Client: My target is a HicB family antitoxin from a toxin-antitoxin system of Cyanophyceae. What is the site like?

Consultant: It consists mainly of a helical face and the beta strands beside it. The structures and binding effects we discuss are all computed, with no measurement behind them.

Client: The target sequence is: MTLIANYVKRYSYLVEYSTEDEAYLARCVELGIVAHGETQEEALAAIKTATKVHLQMLKEDSEPLPEPLSLQRFSGKLNLRMSPEKHREIVLRAKALGVSINYYINSRL

The starting nanobody is: QVQLQESGGGLVQAGGSLRLSCAASGSTVSDNNTTWYRQAPGKQREWVATMFSSGAKAYASSVEGRFTLSRDNAKNTVYLQMNSLKPEDTAVYYCNLDTKGGQYWGQGTQVTVSS

A model of the two together, with the target as the first chain:
């Protein structure tokens, strides 16, 4: 199984009906691409085909292939940047509830 | 020999619309995949949308909902309808035909969106 085939198999796909487009939409999360179909099955097949073609184009352009989220490791640590006003709000709300800032933020996701 | 000619570019105000055409000769759009790319000065080439031979369509998230592909097999042409244009859509737009015999490119058509 090629690297492209392995990635296509492991990328995250979201399928939903769009009343605006009167069609099913499938999205490849990692690539930020969308495909349409008359059924859920057609939309999913279309996005997988489009994903394969897109990865082939990236490879031909010598660009890195985005790694599937499912194959990445996440530490659970991240740096947040926000407005000073939002920062003050979070501190105040966490203190008012008697919880840590981390706990407060996590409870609101 | 396979040749592609883009047309329909131009200068338009933000919020406006343009329709690009990619007319092919020497090969058919219905049997092949047709892809639109764009490139702004100083930036990497960006994939925009692909019309597959099957009629399936795929779009980059940055243009989804604003750009629409269509195909006229009798005229051997793929169209890109671009609505709600933004200054960041400013670029030279290229079409690519991916055939069994290789890939073919047009010369490009300039799209300029003023704010």
């Amino acid at each position: 199984m090629t690297l492209i085939a392995n990635y296509v198999k492991r990328y995250s796909y979201l399928v939903e009906y769009s009343t605006e487009d009167e069609a099913y939409l499938a999205r490849c999360v990692e690539l930020g691409i969308v495909a349409h179909g008359e059924t859920q099955e057609e939309a999913l097949a279309a996005i997988k085909t489009a994903t394969k073609v897109h990865l082939q184009m990236l490879k031909e352009d010598s660009e890195p292939l985005p790694e599937p989220l499912s194959l990445q490791r996440f530490s659970g640590k991240l740096n947040l940047r926000m407005s000073p006003e939002k920062h003050r709000e979070i501190v105040l709300r966490a203190k008012a509830l008697g919880v840590s800032i981390n706990y407060y933020i996590n409870s609101r996701l | 020999q396979v040749q592609l000619q883009e047309s329909g570019g131009g200068l338009v105000q933000a919020g406006g619309s343009l329709r690009l055409s990619c007319a092919a000769s020497g090969s058919t759009v219905s049997d092949n995949n047709t892809t639109w790319y764009r490139q702004a000065p100083g930036k990497q080439r960006e994939w925009v949308a692909t019309m597959f031979s099957s009629g399936a369509k795929a779009y980059a998230s940055s243009v989804e909902g604003r750009f629409t592909l269509s195909r006229d097999n009798a005229k051997n042409t793929v169209y890109l309808q671009m609505n709600s244009l933004k200054p960041e859509d400013t670029a030279v737009y290229y079409c690519n035909l991916d055939t069994k015999g290789g890939q073919y490119w047009g010369q490009g058509t300039q799209v300029t969106v003023s704010s």

Numbering is sequential along each chain, with no antibody scheme. What about tyrosine in place of Phe52 and phenylalanine in place of Ala58, both in the binder's CDR2?

Consultant: The starting design has no reliable pose on the target, so its contacts are unknown. The predicted effect is negative. Both changes add bulk, but the mutant also lacks a dependable pose, leaving the cause open.

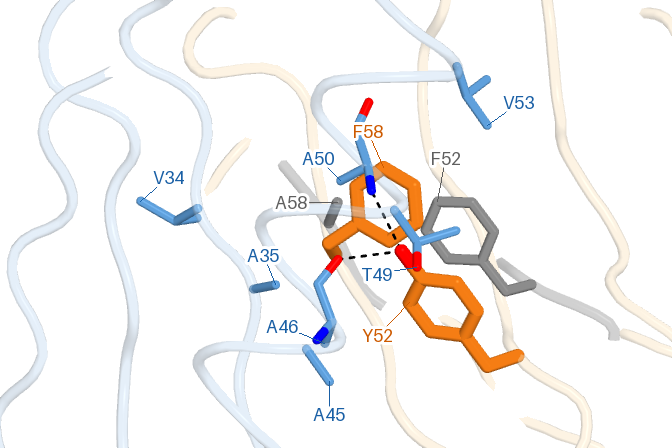
Tyrosine in place of Phe52 and phenylalanine in place of Ala58, with target Ala35, Thr49 and Ala50; old side chains are gray, new ones orange and target residues blue. Throughout, dashed lines are the polar contacts of just the one model drawn; the text goes by what most predictions agree on, which may be fewer bonds.

Client: And aspartate in place of Asn33, in CDR1?

Consultant: Here the predicted effect is negative. The change adds a negative charge while keeping the size, but there are no trustworthy contacts to explain the result.

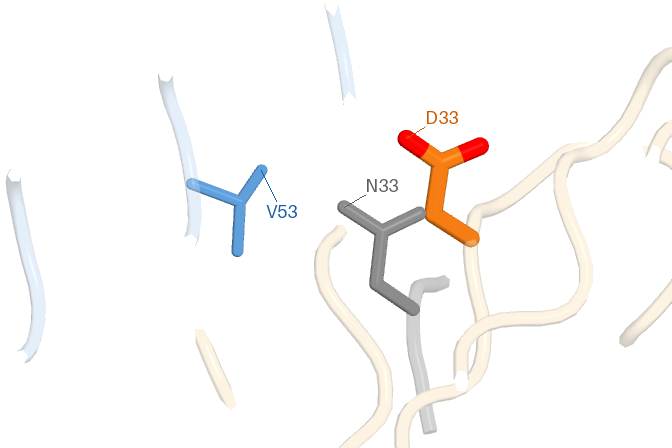
Aspartate in place of Asn33, with target Val53.

Client: What about tyrosine in place of Asn33 and leucine in place of Thr35, both in CDR1?

Consultant: The pair has a negative predicted effect. Both side chains become larger and more hydrophobic, and the binder's placement stays uncertain.

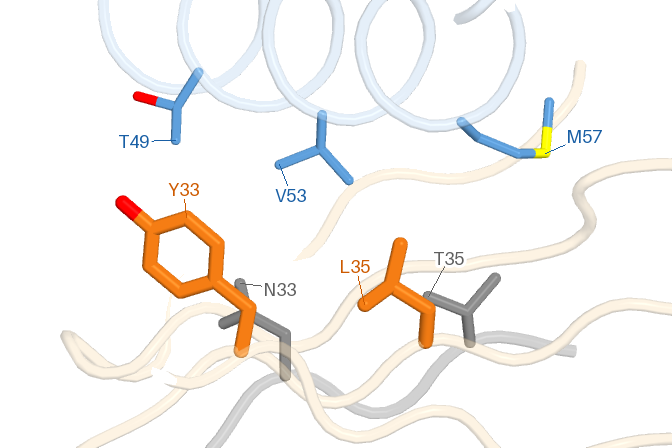
Tyrosine in place of Asn33 and leucine in place of Thr35, with target Thr49, Val53 and Met57.

Client: How does leucine in place of Ala56, in CDR2, fare?

Consultant: Its predicted effect is about neutral. The extra nonpolar surface does not settle the pose, and the change is not kept.

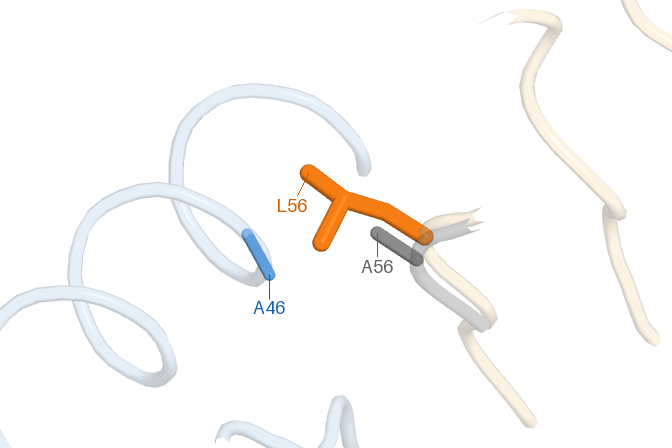
Leucine in place of Ala56, with target Ala46.

Client: Suppose CDR2 has tyrosine in place of Phe52 and phenylalanine in place of Tyr59.

Consultant: Against the starting design, the predicted effect is negative. One ring gains a hydroxyl and the other loses one, but without a credible pose I cannot say which matters.

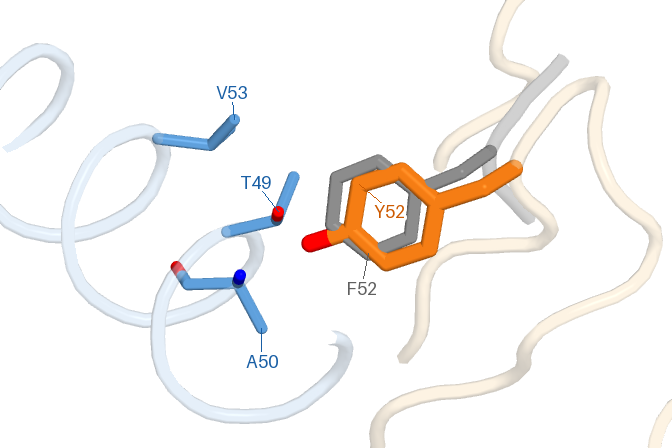
Tyrosine in place of Phe52, with target Thr49, Ala50 and Val53.

Client: And serine in place of Lys57 with glutamine in place of Ala58, also in CDR2?

Consultant: That gives a negative predicted effect. The mutant loses a positive charge and gains a longer polar side chain next door, and how it meets the target remains unclear.

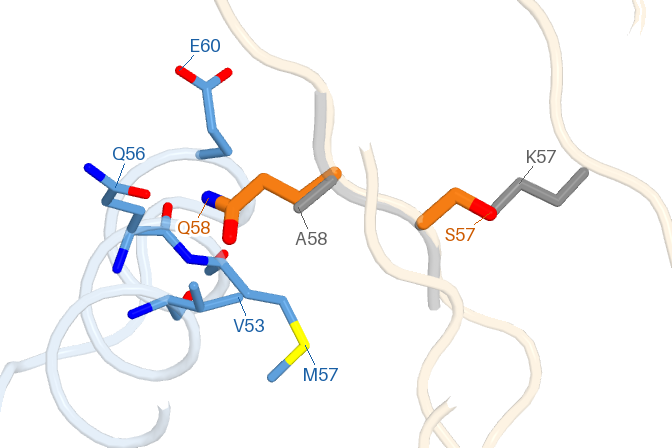
Glutamine in place of Ala58 and serine in place of Lys57, with the old binder laid onto the new pose and target Val53, Gln56, Met57 and Glu60.

Client: What about lysine in place of Ala56, valine in place of Lys57 and isoleucine in place of Tyr59?

Consultant: Together their predicted effect is negative, so the starting design is still the best design so far. Valine and isoleucine generally suit strands, yet no convincing pose emerges.

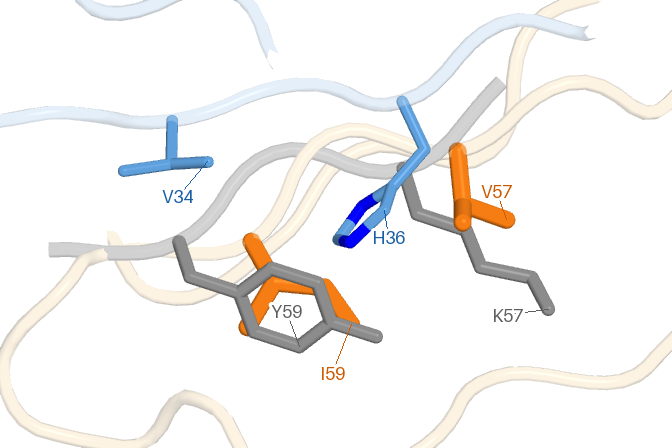
Isoleucine in place of Tyr59 and valine in place of Lys57, with target Val34 and His36.

Client: How about tryptophan in place of Phe52, with asparagine in place of Gln103 in CDR3?

Consultant: The predicted effect is negative again. Position 52 gets a larger ring and position 103 a shorter amide, but the complex is too uncertain to blame either.

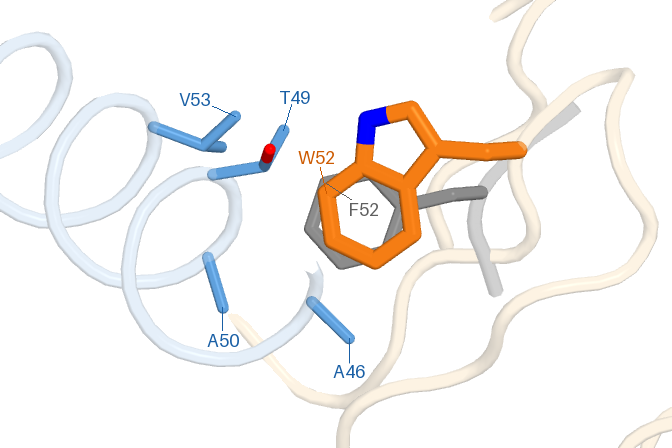
Tryptophan in place of Phe52, with target Ala46, Thr49, Ala50 and Val53.

Client: And threonine in place of Ser54 with glutamate in place of Tyr59, both in CDR2?

Consultant: The old residues have no known contacts. This mutant has a positive predicted effect and becomes the best design so far. A clear pose appears, in which binder Glu59 rests against target Val34 and their backbones form a hydrogen bond, as paired strands do. Binder Thr54 makes no lasting contact. That suggests Glu59 matters more, though the changes are not separated and a backbone bond does not require glutamate.

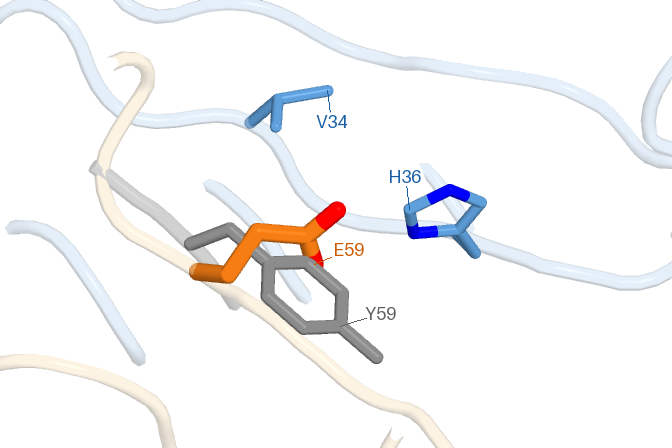
Glutamate in place of Tyr59, with target Val34 and His36.

Client: Building on that, what does isoleucine in place of Ala58 do?

Consultant: Binder Ala58 sits against Ala35 on the target's strand. The predicted effect is strongly negative, and the pose is no longer reliable. Probably the two strands run so close that a methyl group fits where a branched side chain cannot.

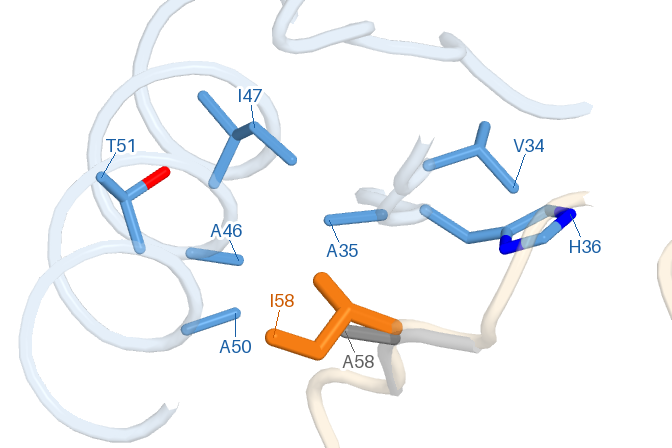
Isoleucine in place of Ala58, laid onto the earlier design's pose, with target Val34, Ala35, His36 and Ala50.

Client: What about leucine in place of both Ala56 and Lys57?

Consultant: Binder Ala56 grazes target His36 and Ala46, while Lys57 shares a backbone hydrogen bond with that histidine. The result is a large negative predicted effect, and the defined pose is lost. Leucine at 56 alone is neutral in the starting design, but that design has no clear pose to lose, so either change could be responsible.

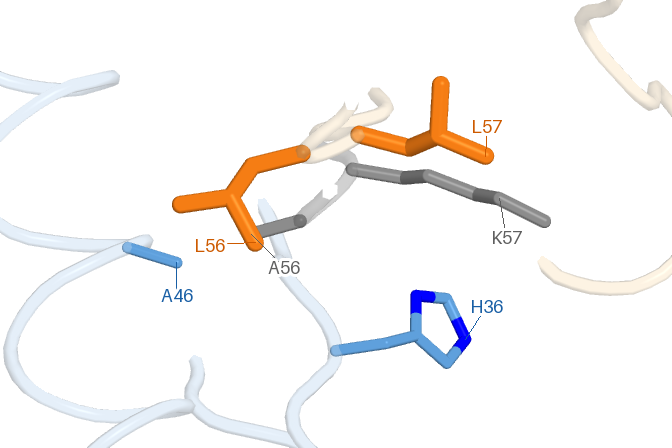
Leucine in place of both Lys57 and Ala56, with target His36 and Ala46.

Client: And leucine in place of Phe52 by itself?

Consultant: The binder's ring lies against Thr49 and Ala50 on the target's helix. The predicted effect is strongly positive, and the change carries forward. Leu52 contacts target Ala46 and Thr49. As the only change, it earns the credit: a smaller, nonaromatic side chain probably lets CDR2 fit more comfortably against the helix.

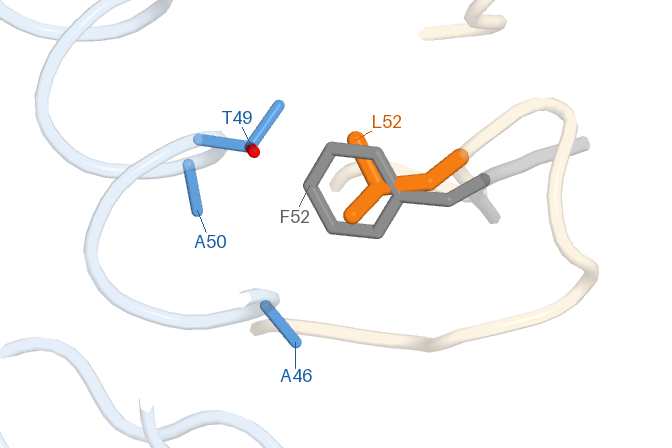
Leucine in place of Phe52, with target Ala46, Thr49 and Ala50.

Client: What happens with threonine in place of Leu52, glutamine in place of Ala56 and serine in place of Lys57?

Consultant: Beforehand, Leu52 touches target Ala46 and Thr49, Ala56 brushes target His36 and Ala46, and Lys57 pairs with the His36 backbone. The predicted effect is positive, so all three are kept. Thr52 and Ser57 preserve their predecessors' contacts, and the longer Gln56 settles against target Ala46. Elsewhere, binder Thr35 meets target Val53, and framework Arg45 forms a salt bridge with target Glu60. The gain may come from this broader fit, and no single change can claim it.

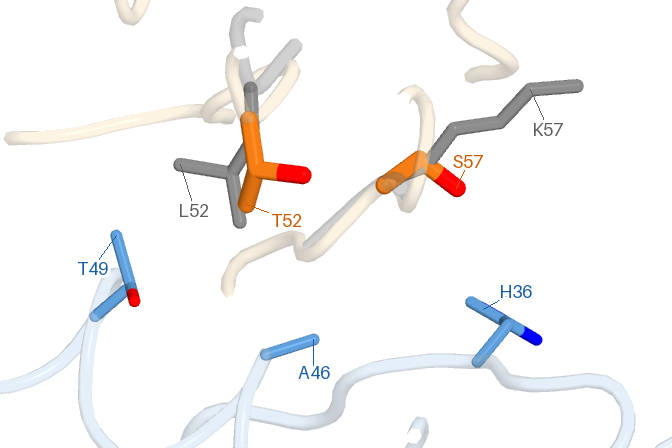
Threonine in place of Leu52 and serine in place of Lys57, with target His36, Ala46 and Thr49.

Client: How about lysine in place of Ser57 and tyrosine in place of Glu59?

Consultant: Binder Ser57 and Glu59 make the backbone bonds to target His36 and Val34, respectively. Glu59 also leans on Val34 and hydrogen bonds to His36. The predicted effect is sharply negative. The backbone bonds survive, but Tyr59 lies against His36 without that extra hydrogen bond. Binder Glu64 loses its salt bridge with target Arg27 and comes near the like-charged target Asp21, while binder Thr52 leaves target Ala46. Poorer charge pairing plausibly contributes.

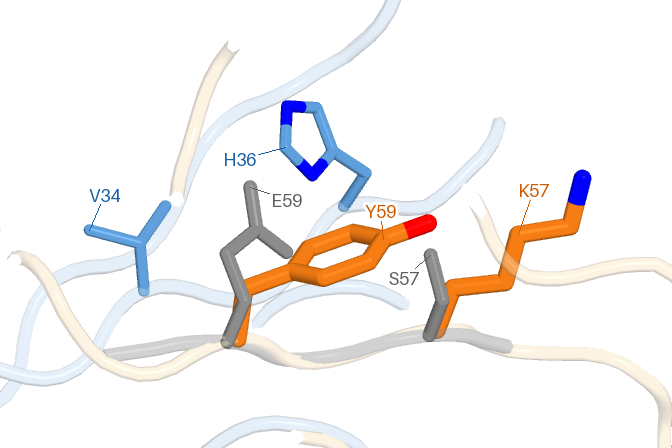
Tyrosine in place of Glu59 and lysine in place of Ser57, with target Val34 and His36.

Client: And serine in place of Thr52, isoleucine in place of Ala58 and asparagine in place of Asp98?

Consultant: Thr52 contacts target Ala46 and Thr49, Ala58 contacts target Ala35, and Asp98 in CDR3 only skims the target's Gln56. This mutant has a strongly negative predicted effect and cannot be placed reliably. Crowding by Ile58 is the likeliest cause, since that change alone also disrupts the pose.

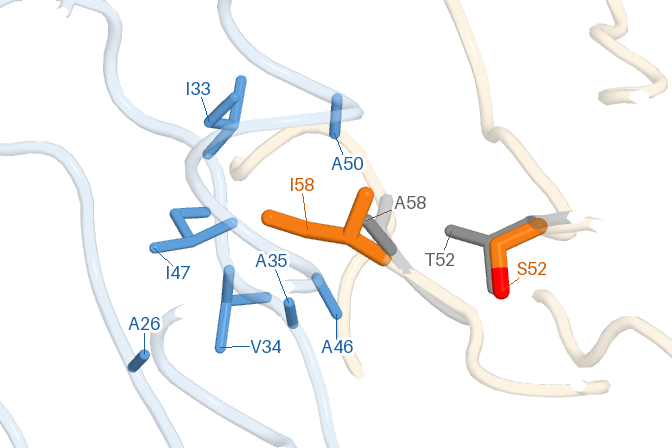
Isoleucine in place of Ala58 and serine in place of Thr52, laid onto the earlier design's pose, with target Ile33, Ala35, Ala46 and Ala50.

Client: What about methionine in place of Thr50, in CDR2, with lysine in place of Ser57?

Consultant: Thr50 hardly reaches target Val53, and Ser57 holds the backbone bond to target His36. The predicted effect is positive, making this the best design so far. Met50 spreads across target Thr49, Ala50 and Val53, and Lys57 keeps the backbone bond. Binder Arg45 gains contact with target Asp61, though binder Thr35 and Thr52 lose their packing against the helix. Methionine's long, flexible, nonpolar chain probably covers that surface better, but a contribution from lysine cannot be excluded.

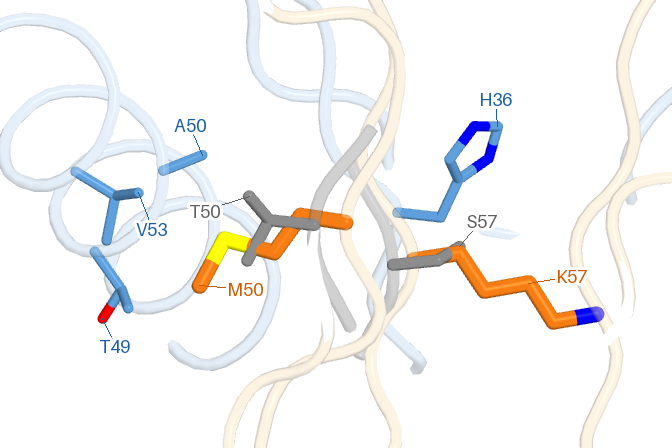
Lysine in place of Ser57 and methionine in place of Thr50, with target His36, Thr49, Ala50 and Val53.

Client: Suppose the binder has alanine in place of Gln56 and tyrosine in place of Glu59.

Consultant: Gln56 rests on target Ala46, and Glu59 engages target Val34 and His36. The predicted effect is roughly neutral, and neither change is kept. Ala56 makes only glancing contacts, while Tyr59 retains the Val34 backbone bond and lies against His36. So tyrosine is tolerated here, perhaps because the salt bridge from binder Glu64 to target Arg27 survives.

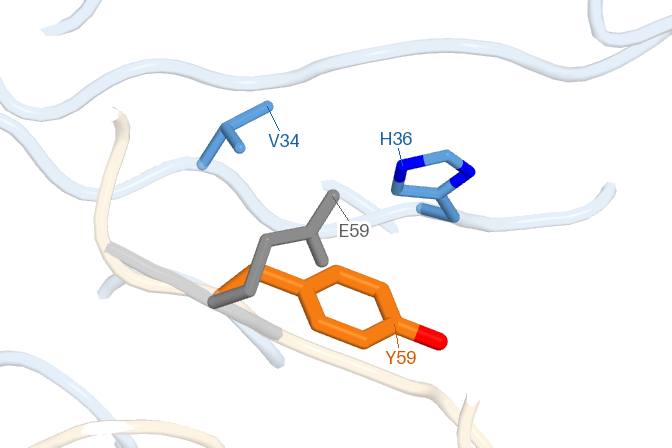
Tyrosine in place of Glu59, with target Val34 and His36.

Client: And threonine in place of Met50, proline in place of Ser53 and tyrosine in place of Glu59?

Consultant: Met50 covers target Thr49, Ala50 and Val53, Ser53 in CDR2 has no persistent contact, and Glu59 holds target Val34 and His36. The predicted effect is heavily negative. Thr50 just brushes Val53, Pro53 makes no stable contact, and Tyr59 sits as before. Binder Thr35 and Thr52 return to the helix, but Arg45 loses its packing against target Asp61, and Glu64 trades its target Arg27 salt bridge for a hydrogen bond to His36. Losing both methionine and that bridge probably hurts, and proline may also strain the loop.

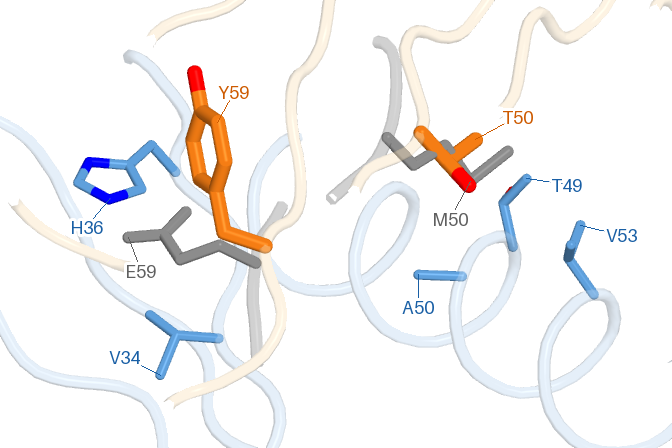
Tyrosine in place of Glu59 and threonine in place of Met50, with target Val34, His36, Thr49, Ala50 and Val53.

Client: Which design is best overall?

Consultant: The one carrying Met50, Thr52, Thr54, Gln56 and Glu59, with position 57 back to its original lysine. Relative to the start, the predicted effect is strongly positive, and the interface is modelled with confidence.

Its sequence is: QVQLQESGGGLVQAGGSLRLSCAASGSTVSDNNTTWYRQAPGKQREWVAMMTSTGQKAEASSVEGRFTLSRDNAKNTVYLQMNSLKPEDTAVYYCNLDTKGGQYWGQGTQVTVSS

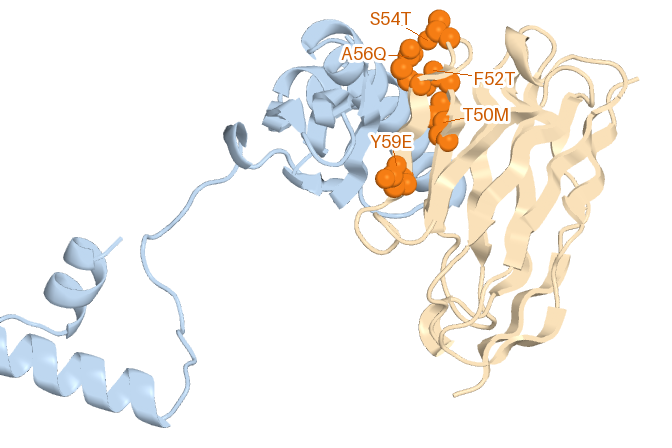
The whole final complex, with the target pale blue, the binder pale orange and side chains that differ from the start as orange spheres.

Client: So what does this target want from a binder?

Consultant: The predictions favor a binder strand paired with the target's strand, with backbone bonds from binder positions 57, 59 and 61 to target His36, Val34 and Gly32. Lysine or serine serves at 57, and a small alanine suits 58. Glutamate is the safer choice at 59, where it also hydrogen bonds to target His36.

Against the helix, they favor a long nonpolar side chain at binder position 50 and a modest one, such as leucine or threonine, at 52. Glutamine at 56 reaches target Ala46 but seems dispensable.

The framework also carries much of the modelled interface, though no mutant probes it directly. Binder Trp47 lies against target Ile33, Ala50, His54 and Met57, and binder Tyr37 also meets Met57. Salt bridges join binder Arg45 to target Glu60 and Asp61, and binder Glu64 to target Arg27.

The predictions argue against bulk at 58, an aromatic ring at 52, leucines at 56 and 57 together, and changes that separate binder Glu64 from target Arg27.